Engineer: The target is an ester cyclase from an Acidobacteriota bacterium: MTRELIIQGLAEHQAGFLARSPEALTATHAPNGTFESPAHGLVTGRPAILEVYQYWYKAFPDFSLHWGSAVIEAPRAAVFWKFEGTTTGPFFGEVRPGTPIRMSGAAEYTFGDEGILSVRHIFDFSAVLVSAGVLKIKPA

The starting nanobody is: EVQLVESGGGLVQPGRSLTLSCAASGFDVSYYHMGWYRQAPGKQRELVAAIYATVAKYADSVKGRFTISRDNAKNSIYLQMNSLRPEDTALYYCAARKPFSDVTYWGQGTQVTVSS

Backbone model:
Amino acid sequence: MTRELIIQGLAEHQAGFLARSPEALTATHAPNGTFESPAHGLVTGRPAILEVYQYWYKAFPDFSLHWGSAVIEAPRAAVFWKFEGTTTGPFFGEVRPGTPIRMSGAAEYTFGDEGILSVRHIFDFSAVLVSAGVLKIKPA
Amino acid sequence: EVQLVESGGGLVQPGRSLTLSCAASGFDVSYYHMGWYRQAPGKQRELVAAIYATVAKYADSVKGRFTISRDNAKNSIYLQMNSLRPEDTALYYCAARKPFSDVTYWGQGTQVTVSS
């Protein structure tokens, strides 16, 4: 996997977020690739990965996820992304609807000839759940 | 094995319509960049239309006249060609490329001839 193909493939993946398309996002993952995050744990294979993207777009139909330049050391890359979305559907519980959510996170990718072999997202999941009204922080 | 089989070409009069089909086997069209290219005699092969997931794009020369579509159940793509012009005369190829790859698979092509 060359640096040039990684740049192209990350652009193809980012286009999936611009189109808000779970199918386009999933197509860039390898057939037996892994997706890991604090929200879903370790998920394997395109059908399960598709369900992750569908779940997030059902909860936040308007969400965007953007990053600037990727840090690339082939066959790996890292991006530092920003998420913006509005609570609409259930998200690990009942949400406070119509609430703007903004957060930052990171994603670590490994690539192979079949696409994204693995991605690991790092973000503050508890903060998202508190912001969405799913969890409540006890006063100190 | 990846295979792409085009059909639907023929001789038509200017201003008429024609639909090209491409049946794919050996892969799922929903996960590939799919497209139509054409090559007129003495010219280089050029992109006509492409589809990936839900996003379609078109050459400027065919915008508003041609429509690419995909039927995942039939594992096929189509090119609806309206308002055909003599300049659309070419051999039309179906093409497929998976993400993160520079390898393109080609069909054998189907001839479209637009003539009075």
């Amino acid at each position: 996997m060359t640096r040039e193909l990684i740049i192209q493939g990350l652009a193809e993946h980012q286009a999936g977020f611009l189109a808000r398309s779970p199918e386009a996002l999933t197509a860039t993952h390898a057939p037996n690739g892994t997706f890991e995050s604090p929200a879903h744990g370790l998920v394997t294979g395109r059908p399960a990965i598709l369900e992750v993207y569908q779940y997030w777009y059902k909860a936040f139909p308007d969400f965007s996820l953007h990053w600037g330049s990727a840090v690339i050391e082939a066959p790996r890359a890292a991006v530092f992304w920003k998420f913006e979305g509005t609570t609409t559907g259930p998200f690990f519980g009942e949400v406070r609807p119509g609430t703007p959510i903004r957060m930052s996170g990171a994603a670590e990718y490994t690539f192979g000839d079949e696409g994204i072999l693995s991605v690991r997202h790092i973000f503050d999941f508890s903060a998202v759940l508190v912001s969405a009204g799913v969890l409540k922080i006890k006063p100190a | 094995e990846v295979q792409l089989v085009e059909s639907g070409g023929g001789l038509v009069q200017p201003g008429r319509s024609l639909t090209l089909s491409c049946a794919a086997s050996g892969f799922d069209v929903s996960y590939y960049h799919m497209g139509w290219y054409r090559q007129a005699p003495g010219k280089q092969r050029e992109l006509v239309a492409a589809i990936y997931a839900t996003v379609a794009k078109y050459a400027d020369s065919v915008k508003g006249r041609f429509t690419i579509s995909r039927d995942n159940a039939k594992n096929s793509i189509y090119l609806q060609m309206n308002s055909l012009r003599p300049e659309d005369t070419a051999l039309y190829y179906c093409a497929a490329r998976k993400p993160f790859s520079d390898v393109t698979y080609w069909g054998q092509g189907t001839q479209v001839t637009v003539s009075s």

Analyst: All structures and binding changes here are a model's predictions, not laboratory measurements.

Engineer: Numbering each chain sequentially, the first trial is p.Tyr52Leu in the binder's CDR2. How does it fare?

Analyst: It is predicted to bind far better and becomes the reference. Both side chains rest against target Ala27. Elsewhere, binder Thr54 gains a hydrogen bond to target Ser21, while binder Phe100 loses contact with target Thr28. The smaller leucine may let CDR2 settle more favorably while still covering the alanine's methyl group.

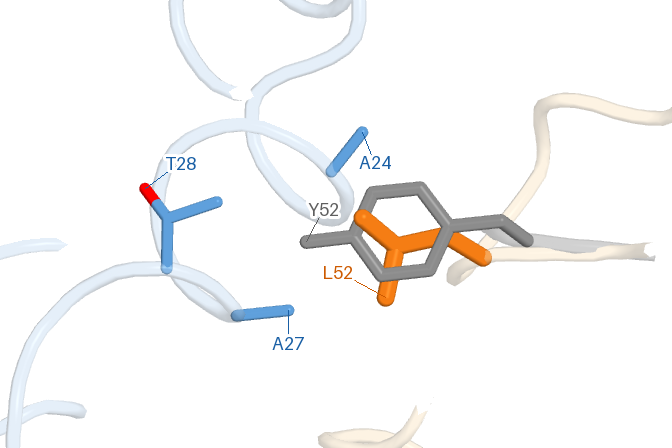
Binder p.Tyr52Leu is shown with the old side chain gray, the new one orange, and target Ala24, Ala27 and Thr28 blue. These views use one predicted model apiece and draw its polar contacts as dashes; only those that persist from model to model count as bonds in the text.

Engineer: What does p.Arg97Tyr do in CDR3?

Analyst: This variant is expected to be a much weaker binder than the reference. Arginine forms a salt bridge with target Glu12, whereas with tyrosine the model cannot place the nanobody reliably. Losing the positive charge opposite that carboxylate is a plausible cause.

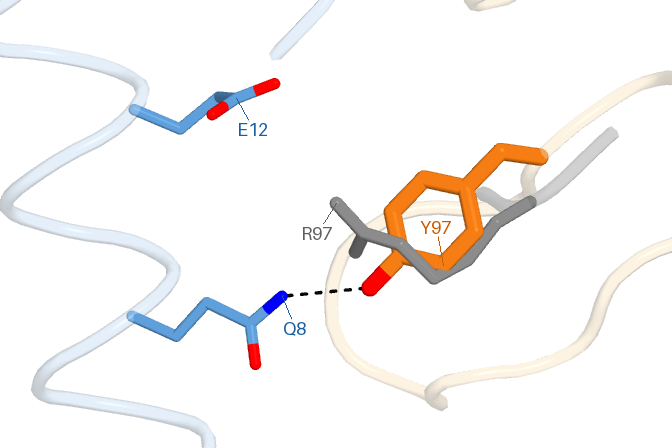
Binder p.Arg97Tyr appears with target Gln8 and Glu12.

Engineer: And p.Leu52Pro, back in CDR2?

Analyst: By the model, it is far less likely to bind, so Leu52 stays. Leucine covers target Ala27, but the proline variant has no dependable binding arrangement. Proline restricts the backbone and lacks an amide hydrogen, so it may distort the loop.

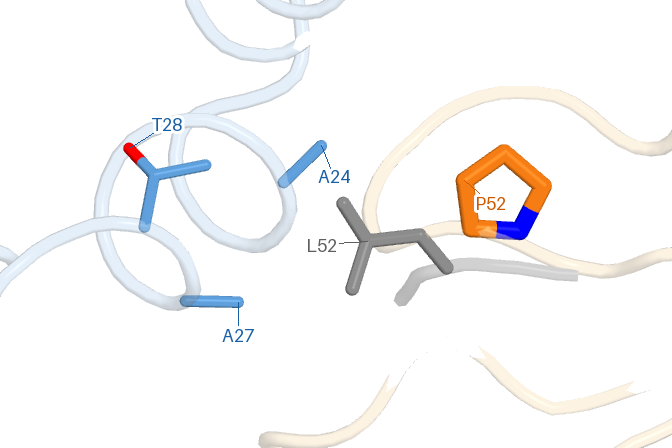
The p.Leu52Pro variant is laid onto the earlier design's pose, with target Ala24, Ala27 and Thr28.

Engineer: How does p.Arg97Asn compare with the reference?

Analyst: It is predicted to bind far worse, and its placement is uncertain. Asparagine is polar, but short and neutral, so it cannot reproduce the salt bridge to target Glu12. Together with the tyrosine result, this suggests that the position needs arginine's charge, probably along with its reach.

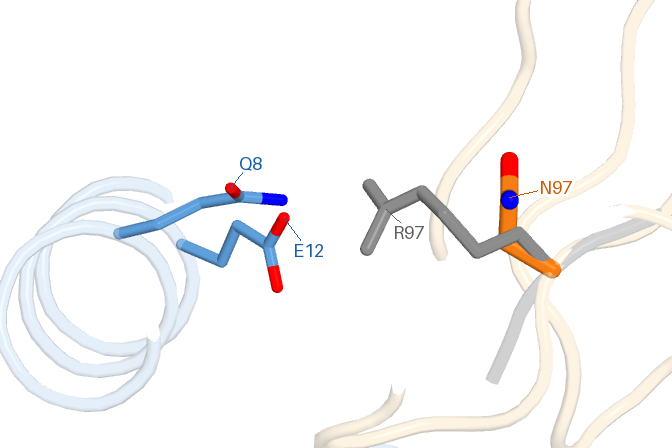
The p.Arg97Asn variant is overlaid on the earlier design's pose, beside target Gln8 and Glu12.

Engineer: What about p.Phe100Met in CDR3?

Analyst: A much weaker binder is expected. Phenylalanine nestles among target Ile6, Gly9, Phe111, Gly115 and Ile116, a hydrophobic patch where glycines can let a flat ring approach the backbone. The methionine variant finds no convincing position. Although also hydrophobic, its flexible chain may fill that space poorly.

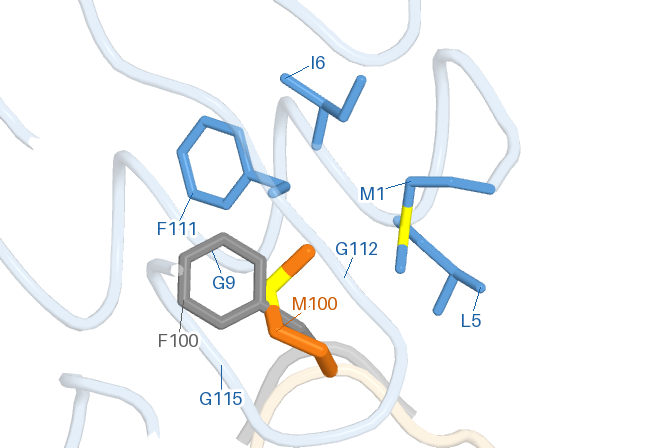
Binder p.Phe100Met is drawn among target Met1, Leu5, Ile6, Gly9, Phe111, Gly112 and Gly115.

Engineer: And p.Phe100Leu at the same position?

Analyst: This one is also predicted to bind far worse. The ring that meets target Phe111 and Ile116 is gone, and the modelled complex is too uncertain to assign leucine any contacts. Hydrophobicity alone seems insufficient without phenylalanine's size or flat shape.

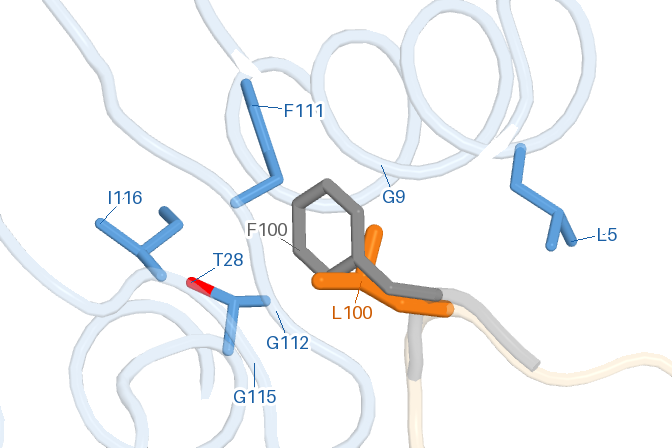
Target Leu5, Gly9, Thr28, Phe111, Gly112, Gly115 and Ile116 are shown around binder p.Phe100Leu.

Engineer: What happens with p.Ala53Phe in CDR2?

Analyst: The model makes binding far less likely. Alanine's methyl group fits against target Glu23 and Ala24, both in a helix. With phenylalanine, no trustworthy arrangement emerges, perhaps because the loop lies too close to that helix to admit a ring.

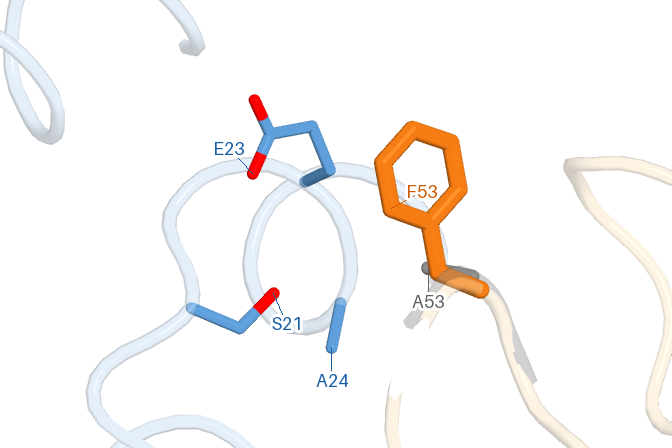
Binder p.Ala53Phe appears with target Ser21, Glu23 and Ala24.

Engineer: How does p.Ser30Ala fare in CDR1?

Analyst: It is predicted to bind about as well as the reference, which stays unchanged. Serine and alanine each only graze target Ala27, so the serine hydroxyl appears to contribute little.

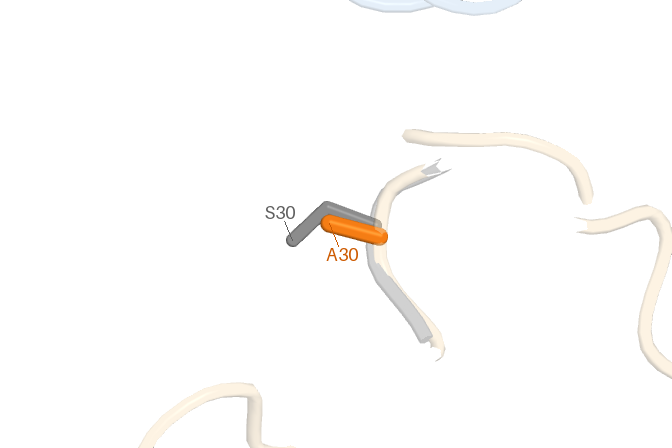
Binder p.Ser30Ala is shown with no target residue close enough to draw.

Engineer: What is the outcome for p.Phe100Thr?

Analyst: It is expected to be a far weaker binder. The ring's contacts with the hydrophobic patch around target Phe111 give way to a complex the model cannot resolve. Threonine is small and partly polar, and its result fits the inference from methionine and leucine that this patch favors a broad aromatic side chain.

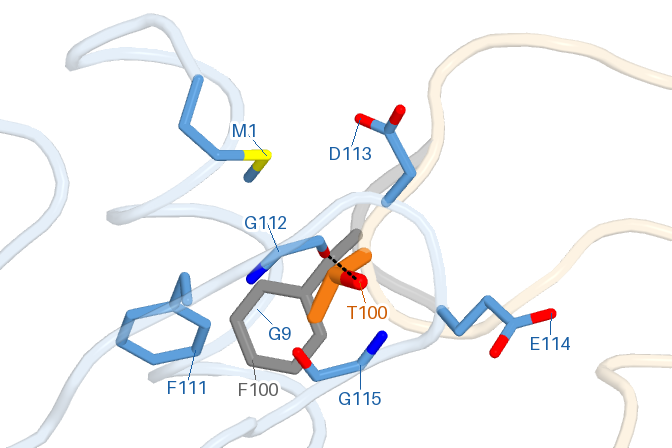
Binder p.Phe100Thr is drawn with target Met1, Gly9, Phe111, Gly112, Asp113, Glu114 and Gly115.

Engineer: And p.Ser30Asn in CDR1?

Analyst: This substitution is predicted to bind better, and Asn30 joins Leu52 in the reference. Like serine, asparagine only brushes target Ala27, so the contacts do not explain the gain.

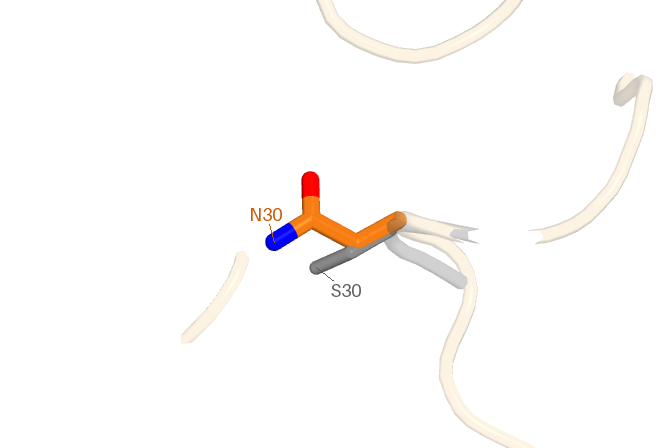
Binder p.Ser30Asn appears without target residues, as none is near enough to draw.

Engineer: What does p.Pro99Gln do in CDR3?

Analyst: It leaves the nanobody much less likely to bind, by the model. Proline lies against target Thr28, while the glutamine variant cannot be positioned with any certainty. Proline's rigid backbone may hold the loop in a shape that presents the neighboring binder Phe100 to the target.

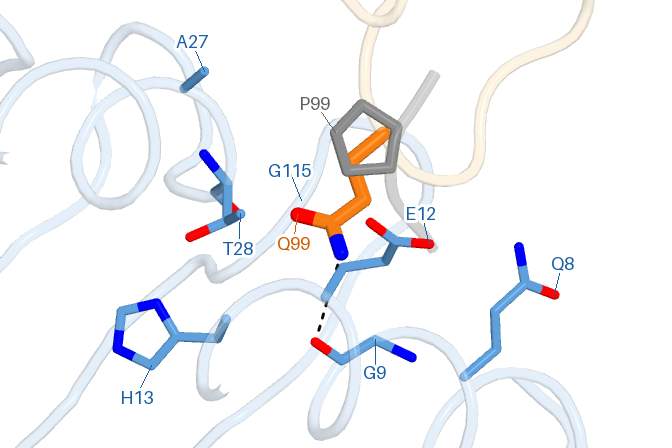
Binder p.Pro99Gln is shown with target Gln8, Gly9, Glu12, His13, Ala27, Thr28 and Gly115.

Engineer: How about p.Ser101Asn, further along that loop?

Analyst: Predicted binding is essentially unchanged, and the reference keeps Ser101. Serine makes only glancing contact with target Leu5, whereas asparagine forms a hydrogen bond to the backbone of target Asp113. A new hydrogen bond need not help, since it may merely replace bonds that both groups make with water.

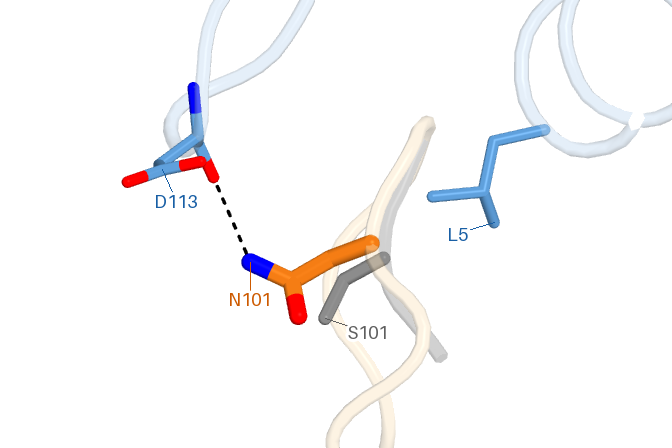
Target Leu5 and Asp113 accompany binder p.Ser101Asn.

Engineer: What comes of p.Thr54Asp in CDR2?

Analyst: The variant is expected to be a stronger binder, so Asp54 is carried forward with Asn30 and Leu52. Threonine hydrogen-bonds to target Ser21 and rests against target Glu23. Aspartate keeps that bond but brings a negative charge near Glu23, which would normally be unfavorable. A carboxylate may accept the serine's hydrogen bond better, though the contacts alone do not settle the reason.

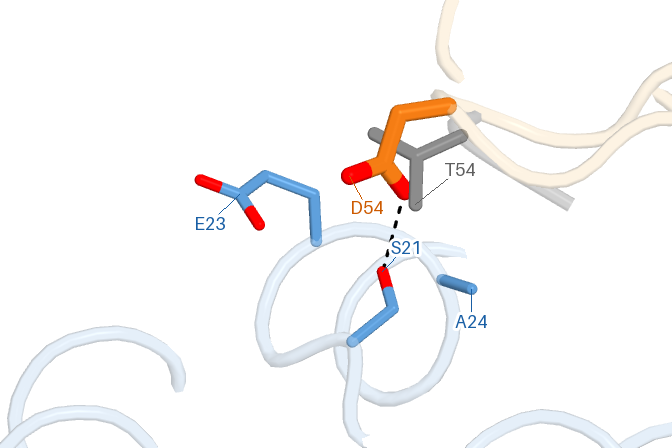
Binder p.Thr54Asp is drawn beside target Ser21, Glu23 and Ala24.

Engineer: How does p.Tyr31Asn in CDR1 compare with that reference?

Analyst: It is predicted to bind much worse. Tyrosine lies against target Ala27 and Arg46. Asparagine still touches Arg46 and even hydrogen-bonds to it, but loses Ala27. The ring's broad coverage of both residues seems to be worth more than the added polar bond.

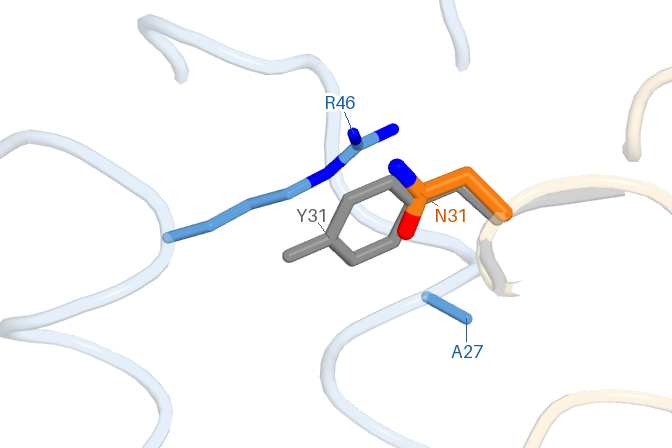
Binder p.Tyr31Asn appears with target Ala27 and Arg46.

Engineer: And p.Pro99Leu in CDR3?

Analyst: A far weaker binder is expected. Leucine preserves proline's contact with target Thr28, but the loop suffers elsewhere. Binder Lys98 loses its hydrogen bond to the backbone of target Asp113, binder Phe100 loses contact with target Ile6, and binder Asp102 parts from target Leu5. As with glutamine, this suggests that proline matters by shaping the loop around it.

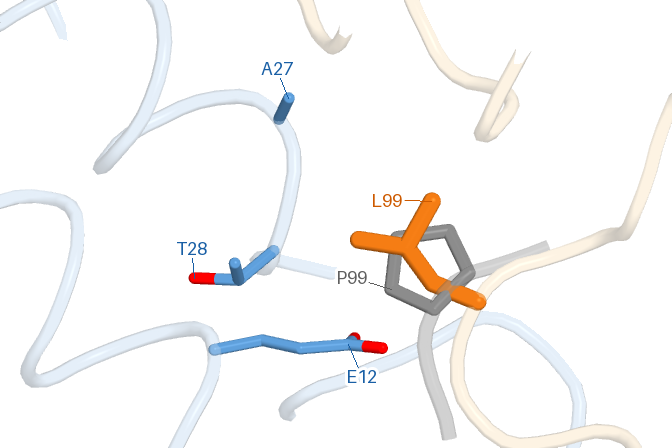
Binder p.Pro99Leu is shown with target Glu12, Ala27 and Thr28.

Engineer: What happens with p.His33Tyr in CDR1?

Analyst: By the model, it is less likely to bind, so His33 stays. Histidine both touches target Glu12 and hydrogen-bonds to it. Tyrosine retains the contact without the bond, possibly because its longer side chain puts the hydroxyl out of line with the carboxylate.

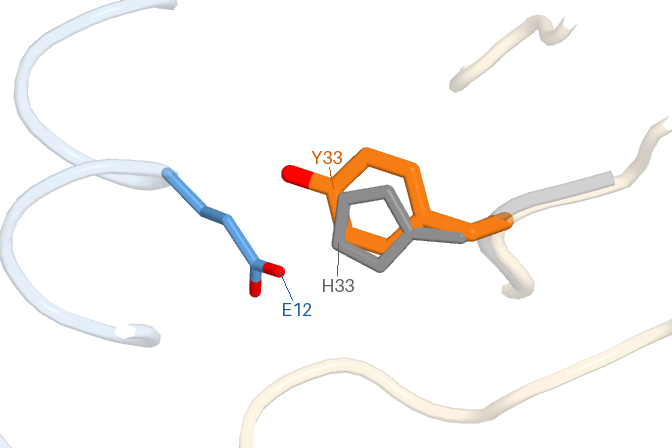
Target Glu12 is drawn beside binder p.His33Tyr.

Engineer: What about p.Asp102Asn in CDR3?

Analyst: It is about as likely to bind as the reference, by the model, and is not carried forward. These similarly shaped side chains both lean on target Leu5, so the negative charge appears unimportant to that contact.

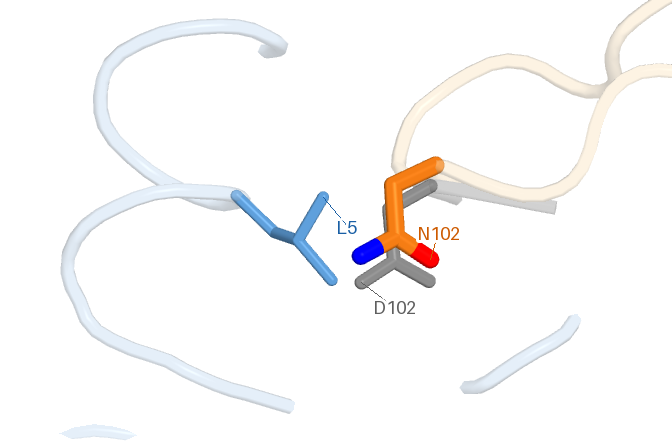
Binder p.Asp102Asn appears with target Leu5.

Engineer: How does p.Val55Trp fare in CDR2?

Analyst: It is predicted to bind far worse. Valine sits against target Ala19 and Ala24. Tryptophan keeps Ala19 and reaches target Ala15, but gives up Ala24. A compact, branched side chain seems to fit these alanines better than a bulky indole.

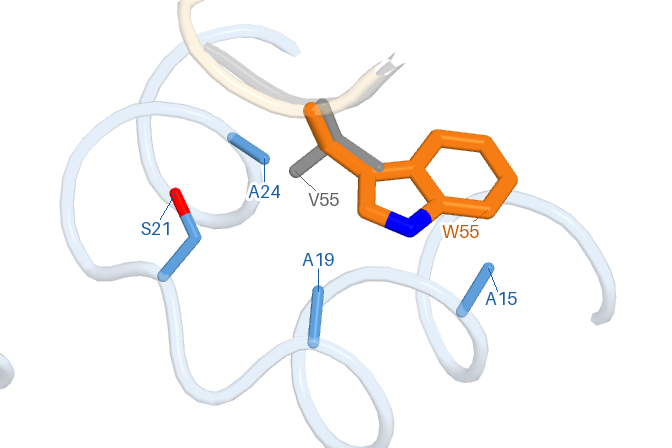
Binder p.Val55Trp is shown with target Ala15, Ala19, Ser21 and Ala24.

Engineer: Which design ranks highest overall?

Analyst: The one combining p.Ser30Asn, p.Tyr52Leu and p.Thr54Asp. It is expected to be a far stronger binder than the start, and its interface is predicted with confidence. Its sequence is: EVQLVESGGGLVQPGRSLTLSCAASGFDVNYYHMGWYRQAPGKQRELVAAILADVAKYADSVKGRFTISRDNAKNSIYLQMNSLRPEDTALYYCAARKPFSDVTYWGQGTQVTVSS

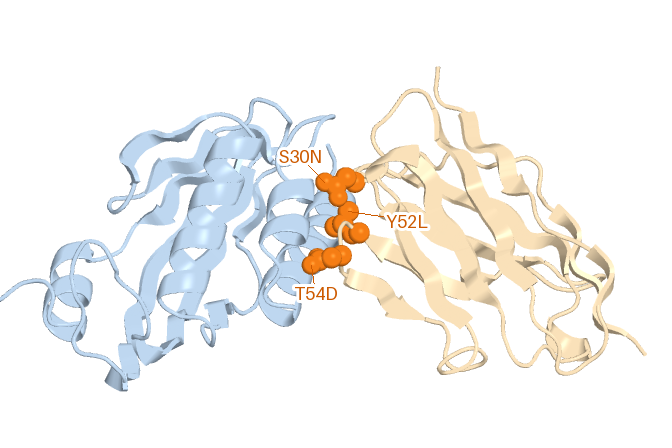
The whole final complex shows the target in pale blue and the binder in pale orange, with the side chains from p.Ser30Asn, p.Tyr52Leu and p.Thr54Asp as orange spheres.

Engineer: What does this target want from a binder?

Analyst: In the binder's CDR3, the predictions favor the aromatic Phe100 for the patch formed by target Met1, Ile6, Gly9, Phe111, Gly115 and Ile116, with the rigid Pro99 beside it against target Thr28. They favor pairing target Glu12 with both a positive charge from binder Arg97 and a hydrogen bond from binder His33. Binder Lys98 bonds to the backbone of target Asp113 and forms a salt bridge with target Glu114, though no trial isolates its contribution.

Along the target's alanine-rich surface at Ala19, Ala24 and Ala27, they favor compact nonpolar side chains at binder Leu52, Ala53 and Val55, with binder Asp54 bonding to target Ser21. The ring of binder Tyr31 spans target Ala27 and Arg46. Binder Asn30 is preferred for unclear reasons, while binder positions 101 and 102 each tolerate asparagine.

The predictions argue against bulky rings at binder positions 52, 53 and 55, proline at 52, a neutral residue at 97, replacing Pro99 or His33, and removing the rings at 31 and 100. They favor preserving shape and charge pairing over simply adding hydrogen bonds.